Side-chain swaps in a minibinder against Q89AI5

The target is the protein with UniProt accession Q89AI5.

Target sequence: MLKTILAFDTSMSVCSISLLHKNRKYNIQKECRNNHTLYLLPMIHEILKKNHVSLNEINIIATSKGPGSFSGVRIALAVAQGISLGLNLPHVISLSTILIMAEQVWNNHKISKVLAIITVNKTSVYWIQYSRNFHGLWIKKSKAIILNLSKALEKILSLKKQWALVGNGWDKFPKNILKKIFITNITFPNSKYIISLISANSIYQKKEVLHKIIPIYLNER

Starting binder sequence: SDEIQELRDELQRLADRVEELKQKIFQLLQRISKGKLSPEIQDEIRQLAQLIRDLLQELQRLKERIDQLGSPDVRQLEDELKILLSEVEILKQLIQVLQWAERFES

Modelled complex:
Amino acid sequence: MLKTILAFDTSMSVCSISLLHKNRKYNIQKECRNNHTLYLLPMIHEILKKNHVSLNEINIIATSKGPGSFSGVRIALAVAQGISLGLNLPHVISLSTILIMAEQVWNNHKISKVLAIITVNKTSVYWIQYSRNFHGLWIKKSKAIILNLSKALEKILSLKKQWALVGNGWDKFPKNILKKIFITNITFPNSKYIISLISANSIYQKKEVLHKIIPIYLNER
Amino acid sequence: SDEIQELRDELQRLADRVEELKQKIFQLLQRISKGKLSPEIQDEIRQLAQLIRDLLQELQRLKERIDQLGSPDVRQLEDELKILLSEVEILKQLIQVLQWAERFES
């Protein structure tokens, strides 16, 4: 009857676990950098124990599927699959790291146009634009592409509308050039917005068939 | 050069075992998704957990041998080993949570 949702994200440098139980939301987060595997399970145990929730009370497991850290995304998907299979749950929900950050923009600022810029390496960034419609769906407004910094800057300067910026790649650009972008300081996802996405539209509750791993890598591989 | 080749050969043997482990785990997950956690499957999970511990131990020993050389000539081996360690650690946690979750399905 009531949904009990365990959601987590380990796709970037900050790990977060969220729990919806009896209409109450709980969230913990920790800086985990490259140690995602050391933090994920202890944090899940912590949020369940602190809130007196047994694992078998969970109806829905949800996690991020990337883009992000190679090992971080894979551990989240593996843990989500393992819990779901062990509890005989019908499905795992997996959502884009980008959409999780975009939903945070919507929740905090009511801005429906999001530009994600995520660091790939010293000289390149991942670029994608999304717009939220009135039904709570995030619609791609650009291809997902990797751009060198000079090409990314050219695209930024050519923007005709104001976009909210998410991701950890924006600090590679001079701030005086970024006047046309709303800087949100959202550089990593928080799993509480996985719960927000699921609540916003039923399309985000679609069952994910995990053929093990097709996480979204920053370079498409 | 003889030692670097010996390390590469050992890394390849461990990589083959990791791939075999991944296939066993993939087949197990498909069987679990199609049915119940039988005592036979619980036995297989325990056996896989032991294989994972053994592989992690062997990979760590290989890492220590590679680290002791400290040569730029082993950079490729270091990168490949890091990937294998990450793979096995992910499989370990998958098996651990599967064991944790099954305790509540009764």
């Amino acid at each position: 009857m009531l949904k009990t949702i365990l959601a987590f994200d380990t796709s970037m440098s900050v790990c977060s676990i969220s729990l919806l139980h009896k209409n109450r939301k709980y969230n913990i987060q920790k800086e985990c950098r490259n140690n995602h595997t050391l933090y994920l399970l202890p944090m899940i145990h912590e949020i369940l124990k602190k809130n007196h929730v047994s694992l078998n009370e969970i109806n829905i497991i949800a996690t991020s599927k990337g883009p992000g850290s190679f090992s971080g995304v894979r551990i989240a998907l593996a843990v989500a699959q393992g819990i779901s299979l062990g509890l005989n749950l019908p499905h795992v929900i997996s959502l884009s790291t980008i959409l999780i950050m975009a939903e945070q923009v919507w929740n905090n600022h009511k801005i429906s146009k999001v530009l994600a810029i995520i660091t790939v390496n010293k000289t390149s960034v991942y670029w994608i634009q999304y717009s939220r419609n009135f039904h709570g769906l995030w619609i791609k407004k650009s291809k997902a592409i990797i751009l060198n910094l000079s090409k990314a800057l050219e695209k930024i300067l050519s923007l005709k509308k104001q976009w909210a910026l998410v991701g950890n790649g924006w600090d590679k650009f001079p701030k005086n050039i970024l006047k046309k972008i709303f800087i949100t300081n959202i550089t990593f996802p928080n799993s509480k917005y996985i719960i927000s996405l699921i609540s916003a539209n039923s399309i985000y509750q679609k069952k994910e068939v995990l053929h093990k791993i097709i996480p979204i890598y920053l370079n498409e591989r | 050069s003889d030692e670097i080749q010996e390390l590469r050969d050992e890394l390849q043997r461990l990589a083959d075992r990791v791939e075999e482990l991944k296939q066993k785990i993939f087949q197990l997950l498909q069987r679990i998704s199609k049915g119940k956690l039988s005592p036979e499957i619980q036995d297989e999970i325990r056996q896989l957990a032991q294989l994972i511990r053994d592989l992690l131990q062997e990979l760590q020993r290989l890492k220590e041998r590679i680290d002791q050389l400290g040569s730029p000539d082993v950079r490729q081996l270091e990168d490949e080993l890091k990937i294998l360690l990450s793979e096995v650690e992910i499989l370990k946690q998958l098996i651990q949570v599967l064991q944790w979750a099954e305790r509540f399905e009764s």

Every structure and binding effect described here is computed, and none has been measured.

1. What does E89M, a swap of glutamate for methionine in the binder's third helix, do to the starting design? Prediction: A large loss. E89 rests against target T37, whereas the methionine variant cannot be placed reliably on the target. The site may prefer a polar or charged side chain, but there are no dependable new contacts to confirm this. The starting design remains the reference, the best design so far.

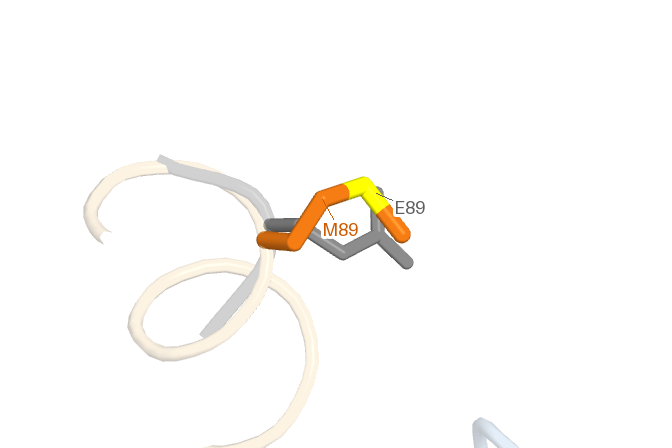
E89M, with the old binder overlaid on the new pose, the old side chain gray and the new one orange; target residues, blue in close-ups, are too distant to appear here. Only one of the repeated predictions is pictured each time, with dashes for its possible hydrogen bonds; a bond that most other predictions lack is treated as absent in the text.

2. How does the binder fare with F104D, near the end of helix 3? Prediction: It ranks about the same. The phenylalanine ring lies against target L55 and N56. Aspartate still touches L55 and hydrogen-bonds to its backbone, while its own backbone bonds to N56. These polar contacts may roughly make up for the missing ring. The reference is unchanged.

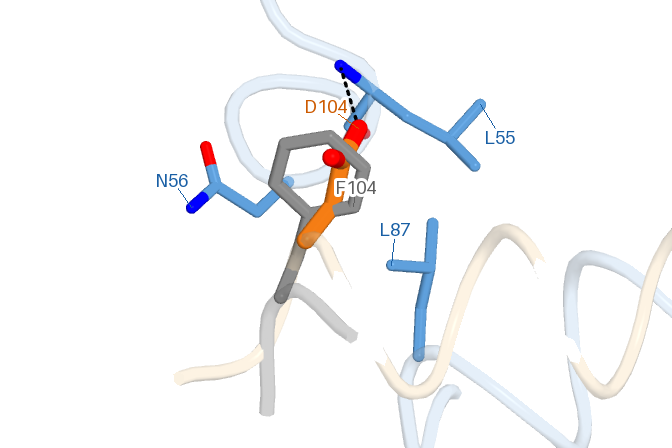
F104D beside target L55, N56 and L87.

3. What about serine at the same position, F104S? Prediction: The modelled interaction gets much stronger. Serine gives up the ring's packing and forms a hydrogen bond from its backbone to target N56, while binder E105 settles against target L87. Since aspartate makes that bond too without a net benefit, being both small and uncharged is plausibly what matters. F104S is carried into the new reference.

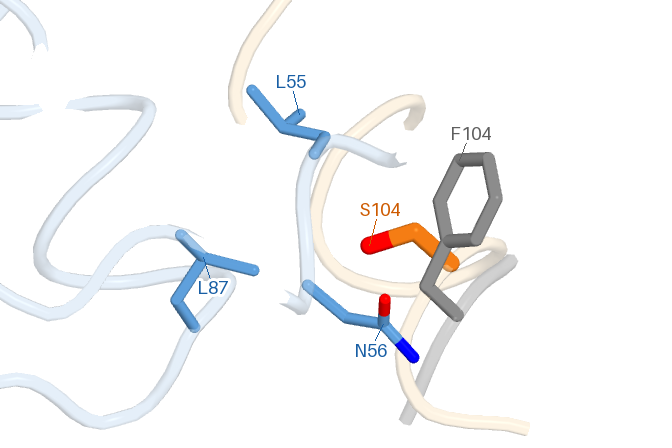
F104S with target L55, N56 and L87.

4. What follows from the paired helix 3 swaps V97Y/E102D? Prediction: The design ranks far worse. V97 sits among target L41, V79, G82 and I83, while E102 only grazes target G86. The variant has no dependable bound arrangement. Tyrosine is probably too bulky for the valine's hydrophobic niche, although the shorter acid at 102 is not tested alone. Neither swap is kept.

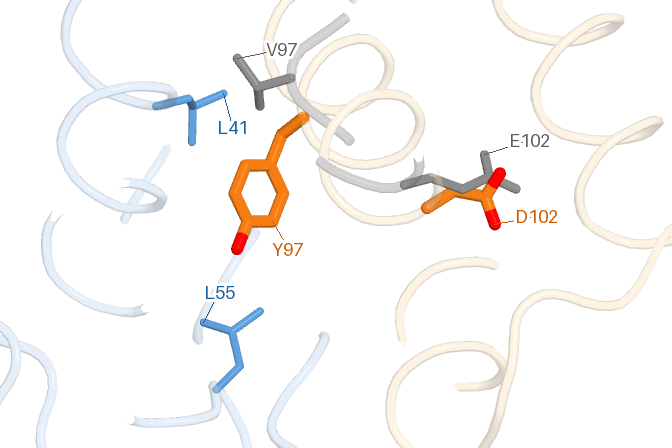
V97Y/E102D, with the old binder overlaid on the new pose and target L41 and L55 drawn.

5. How does L29W/E102Q, with swaps in helices 1 and 3 respectively, compare? Prediction: It is expected to bind worse. Tryptophan keeps the leucine's contacts with target L85 and I214 and adds target Q81, while Q102 stays at the fringe of target G86. Binder K22 moves its hydrogen bond from the backbone of target L218 to that of Y217. The large ring may nudge helix 1 out of place, but the two swaps cannot be judged separately. The reference stands.

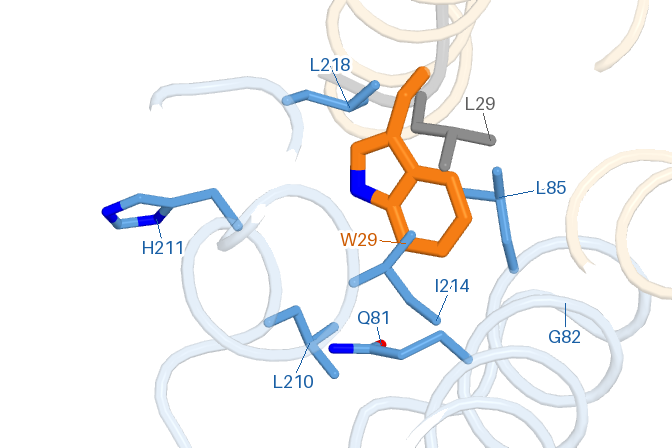
L29W among target residues including Q81, L85, H211 and I214.

6. What happens when two leucines turn polar in L37S/L91N, the first in a binder loop and the second in helix 3? Prediction: A large loss. Binder L37 and L91 just brush target G86 and L218 respectively, and neither replacement holds a lasting contact. Binder K22 also lets go of target L218, and binder F26 of target P215. The leucines may support the binder's own fold, since their faint target contacts hardly explain so big an effect. Both swaps are dropped.

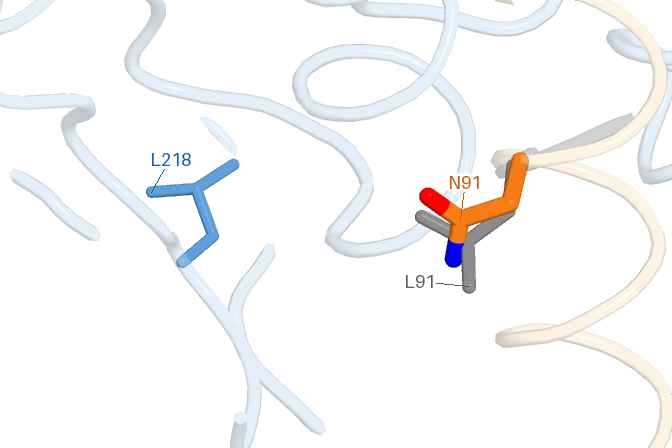
L91N near target L218.

7. What is the effect of E102T/E105N, which removes two negative charges from the end of helix 3? Prediction: The design ranks better. T102 packs against target G86, which the glutamate scarcely reaches, and N105 preserves the contact with target L87. Binder S104 gains a hydrogen bond to the backbone of target N56. Shorter, neutral side chains may let this end seat more closely, though neither swap can take the credit alone. Both join F104S in the reference.

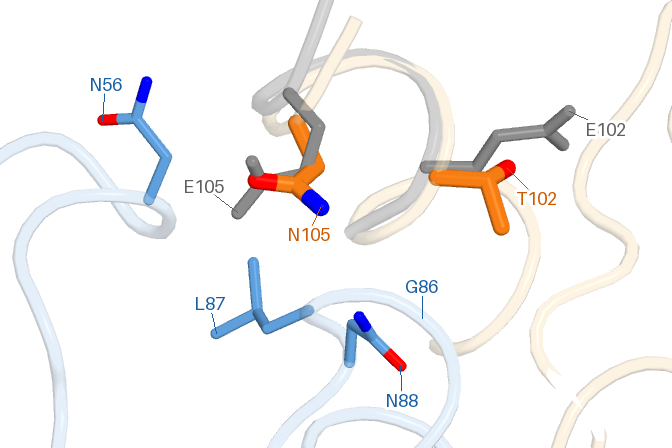
E102T/E105N with target N56, G86, L87 and N88.

8. How does helix 3 respond to a lysine, V97K? Prediction: The modelled interaction gets much weaker. Valine's fit among target L41, V79, G82 and I83 gives way to a complex with no trustworthy placement. Burying a long, charged side chain in such nonpolar surroundings is likely to be costly. The reference keeps valine.

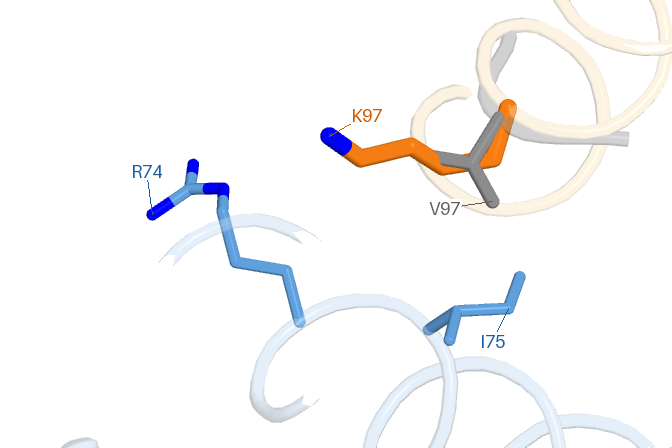
V97K, with the old binder overlaid on the new pose and target R74 and I75 drawn.

9. And how does it respond to a serine, V97S? Prediction: There is essentially no change in rank. Serine still meets target L41, V79 and G82 but no longer reaches I83. Binder L98 gains contact with target G82, while binder Q93 loses its hydrogen bond to the backbone of target T37. A smaller residue appears to fit, perhaps offset by the cost of burying a hydroxyl. The swap is not adopted.

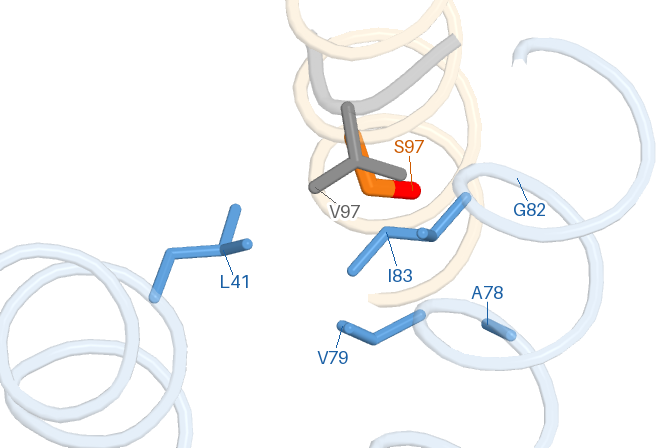
V97S amid target L41, A78, V79, G82 and I83.

10. What does exchanging one hydrophobic residue for another do in W100L, on helix 3? Prediction: Binding is expected to weaken greatly. Tryptophan spans target I44, H45, L48 and L55, and with leucine the binder's position becomes uncertain. A short branched chain presumably cannot cover the patch that the broad indole ring does. W100 stays in the reference.

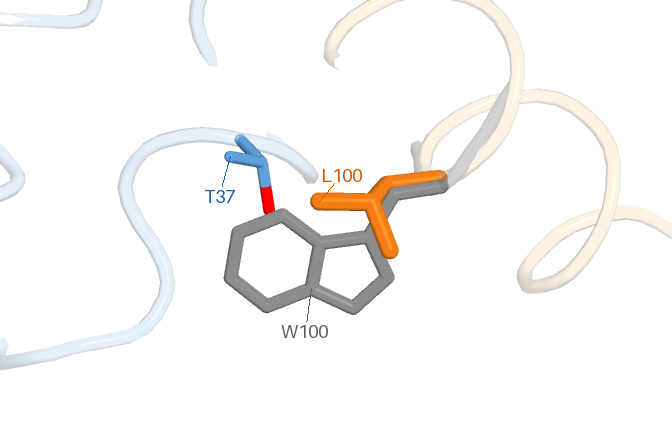
W100L, with the old binder overlaid on the new pose and target T37 drawn.

11. Where does V97A, which leaves a lone methyl group at this helix 3 position, rank? Prediction: It ranks better. Alanine retains target V79 and G82 while giving up L41 and I83. Binder L98 comes against target G82, and binder K22 and L91 engage target L218. Taken with the tyrosine, lysine and serine variants, this suggests a tight, nonpolar spot where a small side chain lets the helices draw close. V97A enters the reference.

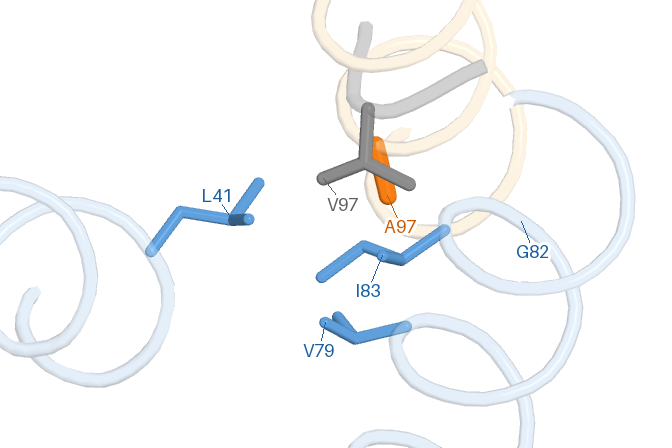
V97A facing target L41, V79, G82 and I83.

12. What comes of Q96I/T102R, both in helix 3? Prediction: The modelled interaction is about as strong as before. Isoleucine turns the glutamine's glancing touch on target L41 into packing, while arginine, like the threonine in this reference, only skims target G86. Binder K22 loses its hydrogen bond to target L218, and binder F26 shifts from target P215 to H211. Gains and losses may cancel, and the reference does not change.

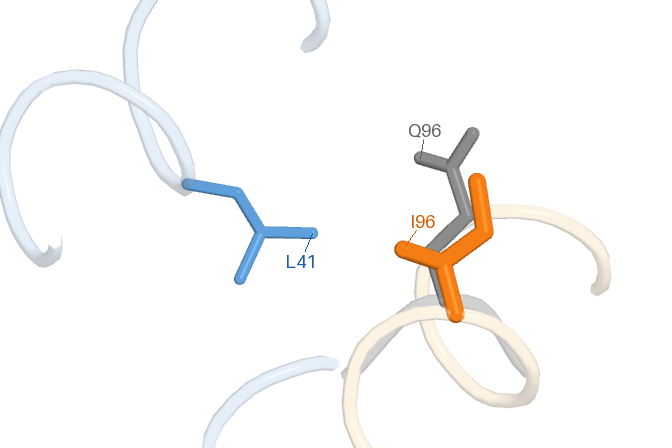
Q96I next to target L41.

13. How does a longer, positively charged side chain in helix 3, Q93R, affect the design? Prediction: It is expected to bind worse. Arginine keeps the glutamine's contacts with target T37 and I75, adding target L41 and a hydrogen bond to the T37 backbone. However, binder K22 and L91 lose interactions with target L218, and binder F26 trades target P215 for I214 and I216. The local additions may come at the expense of the fit elsewhere. Q93 is retained.

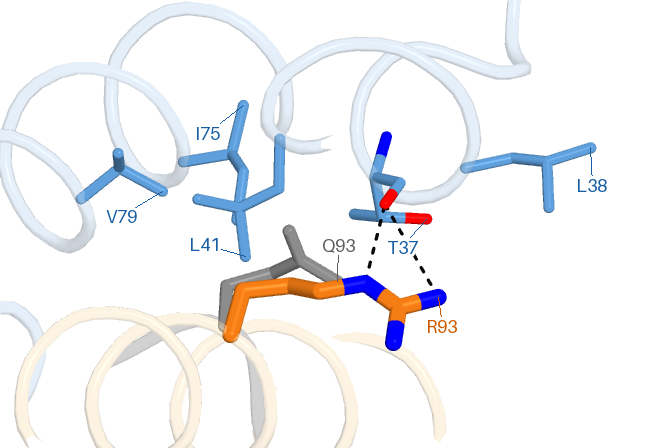
Q93R with target T37, L38, L41, I75 and V79.

14. What do two valines, L29V/A101V in helices 1 and 3, bring? Prediction: A slight loss. V29 keeps target L85 but exchanges I214 for H211. V101 adds target L55 to the alanine's contacts with I83, G86 and L87. Binder K22 and L91 again lose interactions with target L218. Shorter reach at 29, crowding at 101 or valine's modest helix propensity could be responsible, and this pair cannot tell them apart. Neither swap is carried forward.

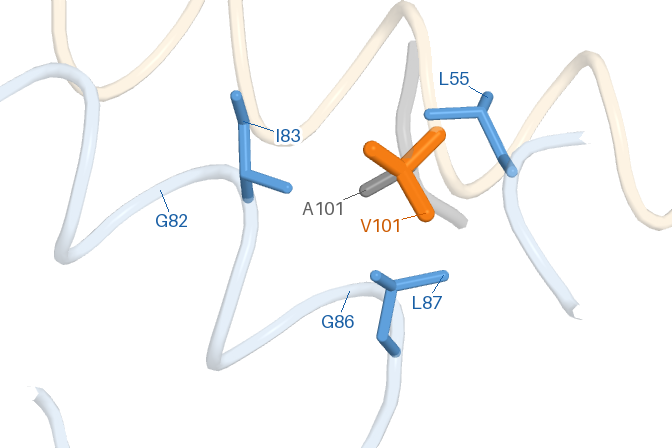
A101V among target L55, G82, I83, G86 and L87.

The best design overall comes from trial 11. It carries V97A/E102T/F104S/E105N and is predicted to bind far better than the start, with a confidently modelled interface.

Final binder sequence: SDEIQELRDELQRLADRVEELKQKIFQLLQRISKGKLSPEIQDEIRQLAQLIRDLLQELQRLKERIDQLGSPDVRQLEDELKILLSEVEILKQLIQALQWATRSNS

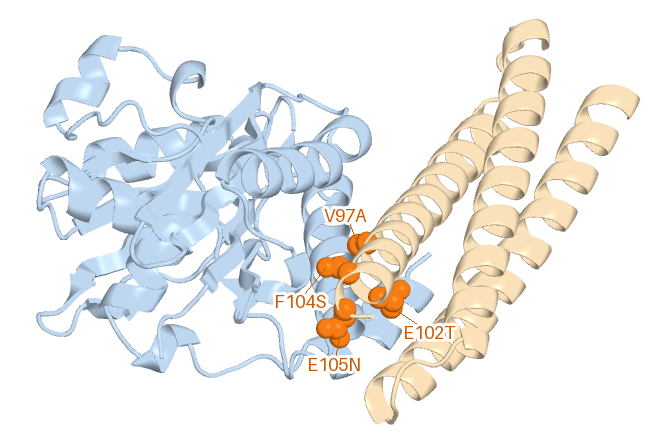
The whole final complex, with the target pale blue, the binder pale orange and the side chains that differ from the start as orange spheres.

The predictions favor a binder whose third helix lies close along a largely hydrophobic target surface. They call for a broad aromatic residue at binder position 100, where tryptophan covers target L41, I44, H45, L48 and L55, and a very small nonpolar one at 97, opposite target V79 and G82. Binder L94, L98 and A101 extend this face over target A78 to L87. At the helix end, small neutral polar residues rank best: serine at 104 and, as a pair, threonine at 102 and asparagine at 105.

Near target T37, the predictions favor keeping binder E89 and Q93. Helix 1 supplies a second strip, with binder L29 and I32 on target L85, and binder F26 and K22 on target P215 and L218. The changes to avoid are bulk or charge at 97, leucine at 100, methionine at 89, arginine at 93, and making binder L37 and L91 polar together. Extra contacts at one position are not enough for a predicted gain, so each swap is best judged by the fit of the whole interface.